Researcher: The target is a glutaredoxin family protein from Nitrospinota, possibly a single domain of it. The site covers a strand, nearby loops and parts of the neighbouring helices.

The target sequence is: MPITLEILTKKDCCLCDDAKIIIDRVLQDYDARLIITDIESDNDLFEQYKEKIPVLKINEAEHFVFKVHEITLRKKLDKILRQEK

The starting binder, a nanobody, is: EVQLVESGGGLVQPGGSLRLSCAASGRTSNVARLGWYRQAPGKGRELVAGINVRRDSIGYADSVKGRFTISRDNAKNTLYLQMNSLRPEDTAVYYCAFILEERRGFPLIVDYYWGQGTLVTVSS

Modelled complex:
């Protein structure tokens, strides 16, 4: 089952752009997909996340808020892949 | 489907110059980000220079600022990296990447395309 990363973002978000750069670099080495959710497309998402972006979820669980750390992300993905053996 | 072919790598002495090209074939209308990455032996792949299409902005790694210039020819669907004042620490395999954000429903789906890489060796 492929790993799904979901980043919760909004327009004009520098921290979101920074996070995407890191994710782009990491995903070259993993069989995983990235999806992007614009919190401004849903009022409930906006109220829930407007002061908490970016959020990176891995397989529907929140793992990072505000900043994505490359080494930690790789460790989390490696752990998931080991457990799926 | 997008295919990327890098060219322009080679052996060059310190202080020299090279120009890398990345020709893209296929549909690239939804490109959101594109750039050049490099990977030295035993190290992770790092972003060297990138274009964010949506923000119309260009960024460089601190180690290459003032020496490298990224550019794009939309008509030829080609991404370039001009590398001047090359140093031995610039030795790496260089990869181009086109990153598309496609609306196929909700949420947006990100598609990553990578070239096969072109080797740059900077040595006396």
């Amino acid at each position: 089952m492929p790993i799904t990363l979901e980043i919760l973002t909004k327009k004009d978000c520098c921290l979101c752009d920074d996070a995407k750069i890191i994710i782009d670099r990491v995903l070259q080495d993993y069989d995983a997909r990235l999806i992007i959710t614009d919190i401004e497309s849903d009022n409930d998402l906006f109220e829930q996340y407007k002061e908490k972006i970016p959020v990176l979820k891995i397989n529907e669980a929140e793992h990072f808020v505000f900043k994505v750390h490359e080494i930690t992300l790789r460790k989390k993905l490696d752990k998931i892949l080991r457990q799926e053996k | 489907e997008v295919q990327l072919v890098e060219s322009g790598g080679g052996l060059v002495q310190p202080g020299g110059s090279l120009r890398l090209s990345c020709a893209a074939s296929g549909r690239t209308s939804n490109v959101a980000r594109l750039g050049w990455y490099r990977q030295a032996p035993g190290k992770g792949r790092e972003l060297v220079a990138g274009i964010n299409v949506r923000r119309d902005s260009i960024g460089y790694a601190d180690s290459v600022k003032g020496r490298f210039t990224i550019s794009r020819d939309n008509a030829k669907n080609t991404l370039y990296l001009q590398m001047n004042s090359l140093r031995p620490e610039d030795t790496a395999v260089y990869y181009c990447a086109f990153i598309l954000e496609e609306r196929r429903g909700f949420p947006l789906i990100v598609d990553y395309y990578w070239g096969q890489g072109t080797l740059v060796t900077v040595s006396s």

Modeller: Structures and outcomes here are all computed, so experiments might show something different. Numbering runs sequentially along each chain, without an antibody scheme.

Researcher: Would Phe106Ile and Val110Ile together, both in the binder's CDR3, make binding worse or better?

Modeller: Better, by prediction, so this becomes the working design. Phe106 has no stable contact, whereas Ile106 rests against target Ser41. Ile110 keeps valine's backbone hydrogen bond and packing with target Leu34 but leaves Ile36. Binder Ile109 also meets target Ile35. The trial cannot apportion credit between the swaps.

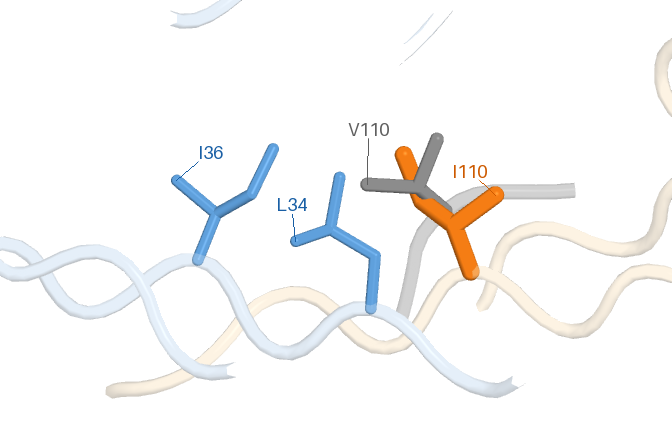
Val110Ile beside target Leu34 and Ile36, with the old side chain gray, the new one orange and target residues blue. Each close-up shows one of several predicted models, with close polar atoms joined by dashes; a bond that most other predictions lack is treated as absent in the text.

Researcher: If Tyr112Phe, in CDR3, were the only change, would binding stay the same?

Modeller: No, it is predicted to fall sharply, with no reliable pose. Tyr112 lies against target Leu27 and Gln28, bonds to Ala32 through the backbone, and hydrogen-bonds to Asp24. Phenylalanine lacks the hydroxyl, which suggests the Asp24 bond matters in this particular design.

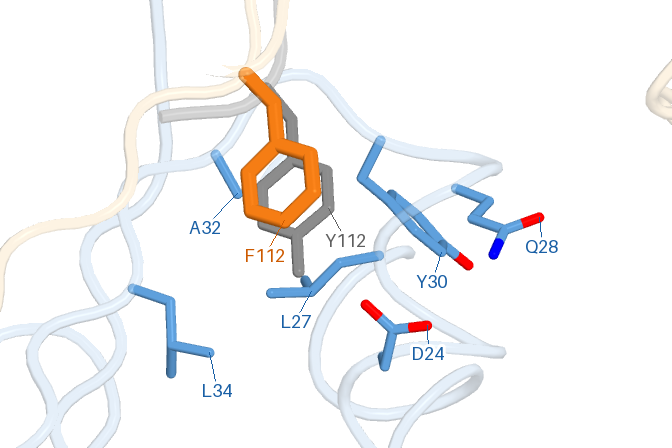
Tyr112Phe with target Asp24, Leu27, Gln28 and Ala32.

Researcher: Does Arg33Asn, in the binder's CDR1, improve binding?

Modeller: No, predicted binding is far worse, and the binder cannot be placed with confidence. Its Arg33 forms a salt bridge with target Asp24. Asparagine is short and neutral, so length or positive charge may count near this acidic spot.

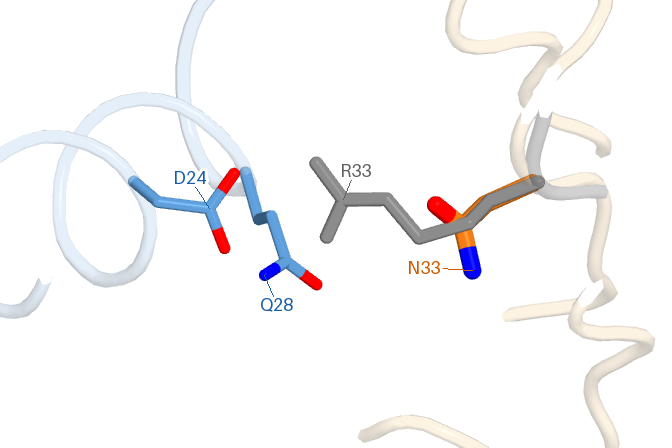
Arg33Asn, laid onto the earlier design's pose, with target Asp24 and Gln28.

Researcher: Is the CDR3 variant Asp111Trp a poorer binder than the working design?

Modeller: Yes, much poorer in the prediction, with no trustworthy pose. Asp111 packs against the target's own Arg33 and forms a salt bridge with it. Tryptophan replaces that charge with bulk, and either change could be responsible.

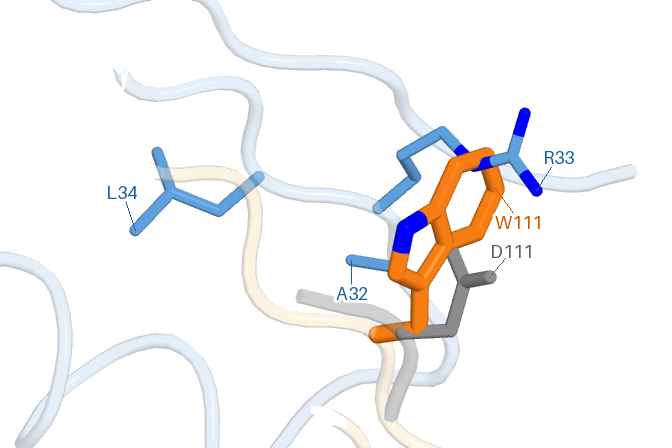
Asp111Trp, laid onto the earlier design's pose, with target Ala32, Arg33 and Leu34.

Researcher: Would you expect Arg104Asn with Asp111Glu, both in CDR3, to destabilise the complex?

Modeller: Yes, it is likely much less stable, and its pose is uncertain. Asparagine removes binder Arg104's positive charge from beside target Arg33, and glutamate keeps the charge that pairs with that residue, so electrostatics does not explain this. Glutamate's extra length may fit badly, but the swaps are not separated.

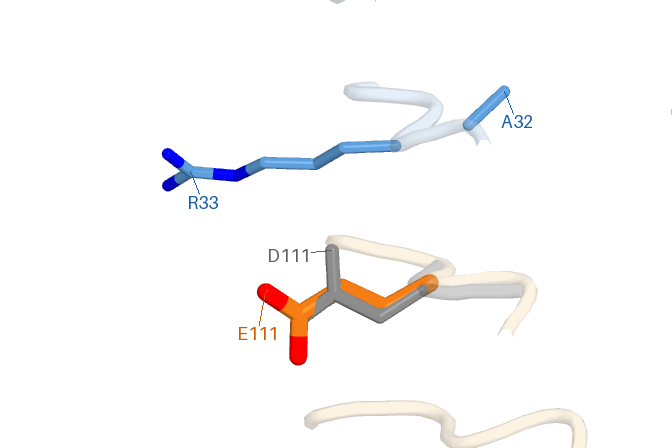
Asp111Glu with target Ala32 and Arg33.

Researcher: Would Arg33Lys make the binder worse or better?

Modeller: Better, as modelled, and it joins the working design. The salt bridge to target Asp24 disappears and lysine finds no lasting partner, so that bridge is dispensable. In the binder's framework, Arg45 gains a salt bridge to target Asp29 and a hydrogen bond to Gln28's backbone, while Trp114 bonds to Leu27's backbone. Lysine perhaps lets the binder settle differently while keeping the length and charge that asparagine lacks.

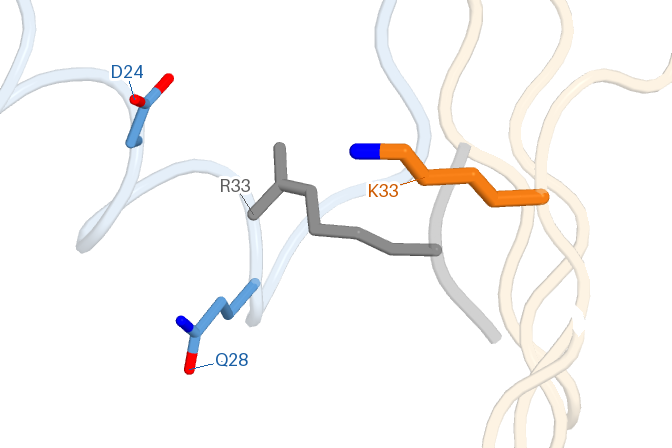
Arg33Lys with target Asp24 and Gln28.

Researcher: With Ile110Tyr as the only difference, would binding remain the same?

Modeller: No, computed binding decreases, so isoleucine stays. The backbone bond to target Leu34 survives, but the side chain trades packing against Leu34 for Ile36, and binder Ile106 loses touch with target Asp42. A large ring probably suits this hydrophobic spot less well than a compact aliphatic group.

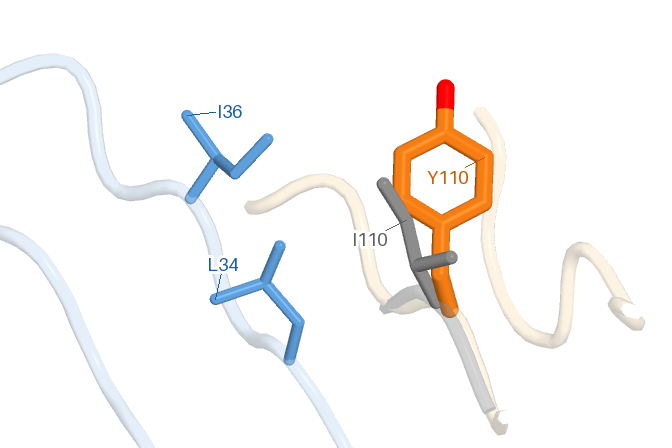
Ile110Tyr with target Leu34 and Ile36.

Researcher: Does Pro107Arg, in CDR3, improve binding?

Modeller: Yes, the prediction improves, and the swap is carried forward. Proline touches only target Ile35. Arginine lies across Ile35 and Thr37 and reaches Glu6 for a salt bridge, while binder Ile106 gains a backbone hydrogen bond with target Asp38. Both the new charge and a backbone freed from proline's ring could contribute.

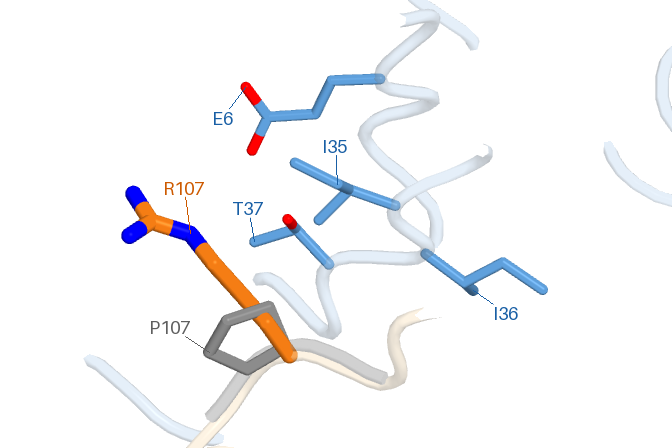
Pro107Arg with target Glu6, Ile35 and Thr37.

Researcher: On this working design, is the Tyr112Phe variant a poorer binder?

Modeller: No, it is predicted to be about equivalent, and tyrosine stays. Both rings pack against target Leu27 and Leu34, and the backbone bond to Ala32 holds. Tyr112 no longer bonds to Asp24 here, which probably explains why its hydroxyl is now expendable. A swap's effect depends on the design around it.

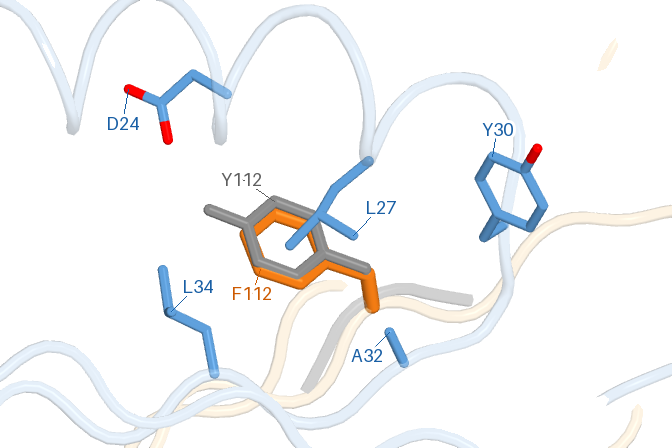
Tyr112Phe with target Leu27, Ala32 and Leu34.

Researcher: Would you expect Tyr113Thr, at the end of CDR3, to destabilise the complex?

Modeller: Yes, it is likely destabilised. Tyrosine leans on target Met1, whereas threonine only grazes Asp31. Framework hydrogen bonds also rearrange, with binder Arg45 losing its bond to target Gln28's backbone. Threonine seems too small to cover the methionine.

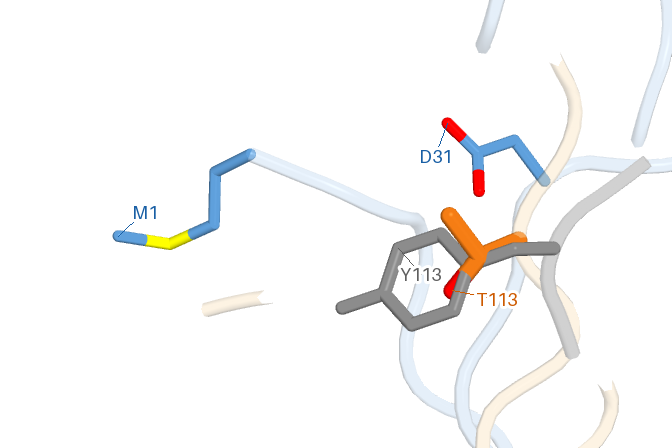
Tyr113Thr with target Met1 and Asp31.

Researcher: Would Ile109Thr with Ile110Val, both in CDR3, make binding worse or better?

Modeller: Far worse, by prediction, and no dependable pose emerges. In the working design, Ile109 packs against target Arg33 and Ile110 against Leu34. Both swaps trim hydrophobic surface along the strand. The starting design does dock with Val110, which casts suspicion on threonine, though this trial does not isolate it.

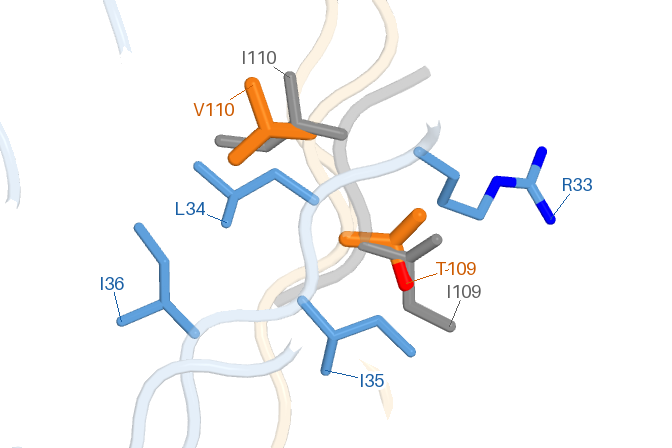
Ile109Thr and Ile110Val with target Arg33, Leu34, Ile35 and Ile36.

Researcher: If Arg107Met and Tyr112Ser were the only differences, would binding hold steady?

Modeller: No, it is expected to drop. Methionine still covers target Ile35 and Thr37 but cannot pair with Glu6. Serine keeps the backbone bond to Ala32 but gives up the ring's packing against Leu27 and Leu34. Either loss, or both, could account for it.

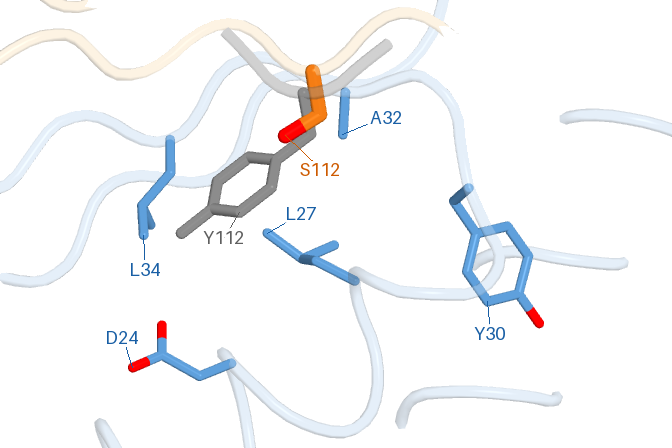
Tyr112Ser with target Leu27, Ala32 and Leu34.

Researcher: Does Asp111Asn improve binding?

Modeller: No, modelled binding is much worse. Asparagine still touches target Arg33, but the salt bridge is gone, and binder residues 111 and 113 both lose contact with target Met1. Since the two side chains are nearly the same shape, this points to the negative charge as important.

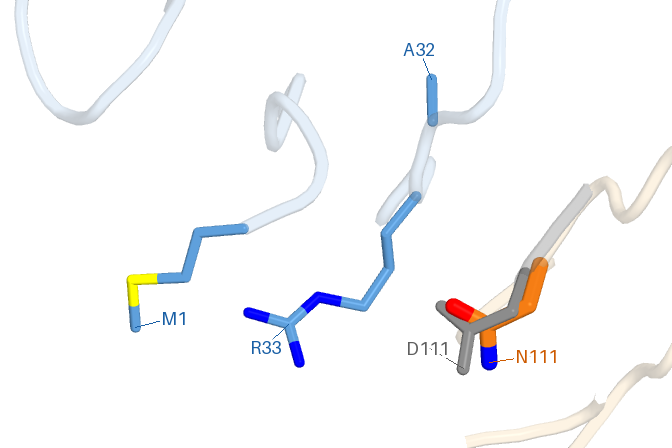
Asp111Asn with target Met1, Ala32 and Arg33.

Researcher: Is the Ile106Phe variant, which restores the starting residue, a poorer binder?

Modeller: No, the predictions are about level, so isoleucine remains. Phenylalanine keeps the packing against target Thr37 and Ser41 and the backbone bond to Asp38, and also reaches Asp42 and Leu45. Touching more of the target brings no clear benefit here.

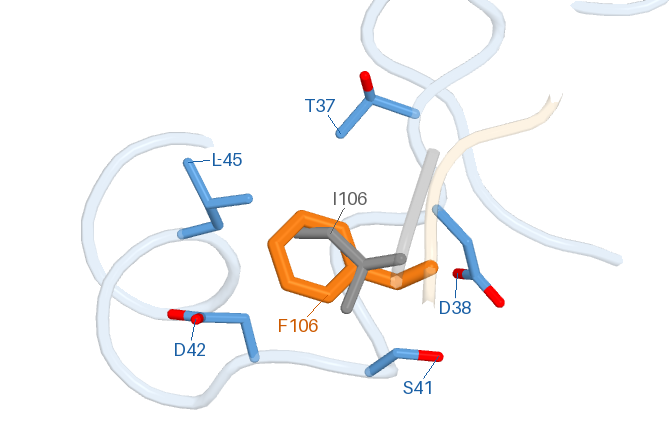
Ile106Phe with target Thr37, Asp38, Ser41, Asp42 and Leu45.

Researcher: Would you expect Ile106Lys with Tyr113Asp to destabilise the complex?

Modeller: Yes, likely by a wide margin. Lys106 still meets target Ser41 but loses the Thr37 packing and the backbone bond to Asp38. Asp113 gives up target Met1 and puts a negative charge near Asp31, where repulsion is plausible. Neither swap can be blamed alone.

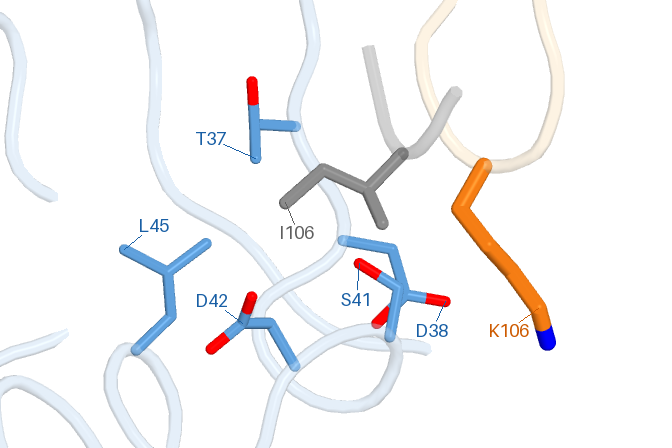
Ile106Lys with target Thr37, Asp38 and Ser41.

Researcher: Would Leu108Ile, in CDR3, make the binder worse or better?

Modeller: Much worse, as computed. The backbone hydrogen bond to target Ile36 persists, but the side-chain packing against it is lost, and a new hydrogen bond from binder Arg107 to target Thr37 does not compensate. Isoleucine branches closer to the backbone, so shape seems to matter even at equal size.

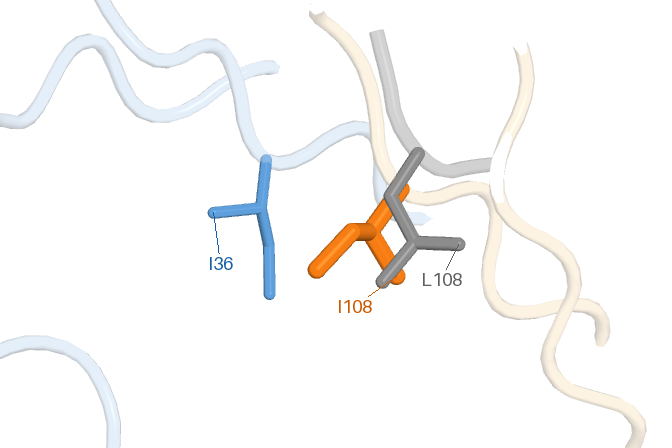
Leu108Ile with target Ile36.

Researcher: Which design comes out best overall?

Modeller: The one carrying Arg33Lys, Phe106Ile, Pro107Arg and Val110Ile. It is predicted to bind far better than the start, with a confidently modelled interface.

Its sequence is: EVQLVESGGGLVQPGGSLRLSCAASGRTSNVAKLGWYRQAPGKGRELVAGINVRRDSIGYADSVKGRFTISRDNAKNTLYLQMNSLRPEDTAVYYCAFILEERRGIRLIIDYYWGQGTLVTVSS

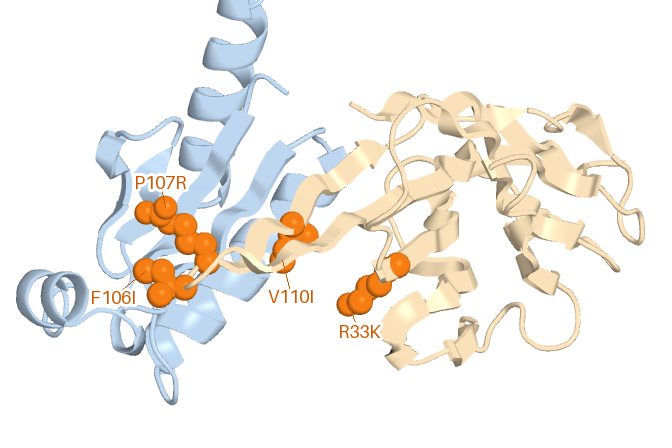
The whole final complex, with the target pale blue, the binder pale orange and side chains that differ from the start as orange spheres.

Researcher: What does this target want from a binder?

Modeller: The predictions favor a CDR3 running along the target's strand, with backbone hydrogen bonds from binder positions 106, 108, 110 and 112 to target Asp38, Ile36, Leu34 and Ala32. Those positions prefer hydrophobic side chains: isoleucine or phenylalanine at 106, leucine at 108, isoleucine at 110 and an aromatic ring at 112. Between them, the favored residues are Arg107 facing target Glu6, and Ile109 and Asp111 against target Arg33. Tyr113 covers target Met1, while framework Arg45 and Trp114 hold the stretch from Leu27 to Asp31. Lysine does best of the residues tried at binder position 33, despite making no stable contact.

The predictions argue against removing the charge at 111, asparagine at 33, tyrosine at 110, isoleucine at 108 and a small residue at 113. Keeping the backbone bonds appears insufficient unless the side chains also fit.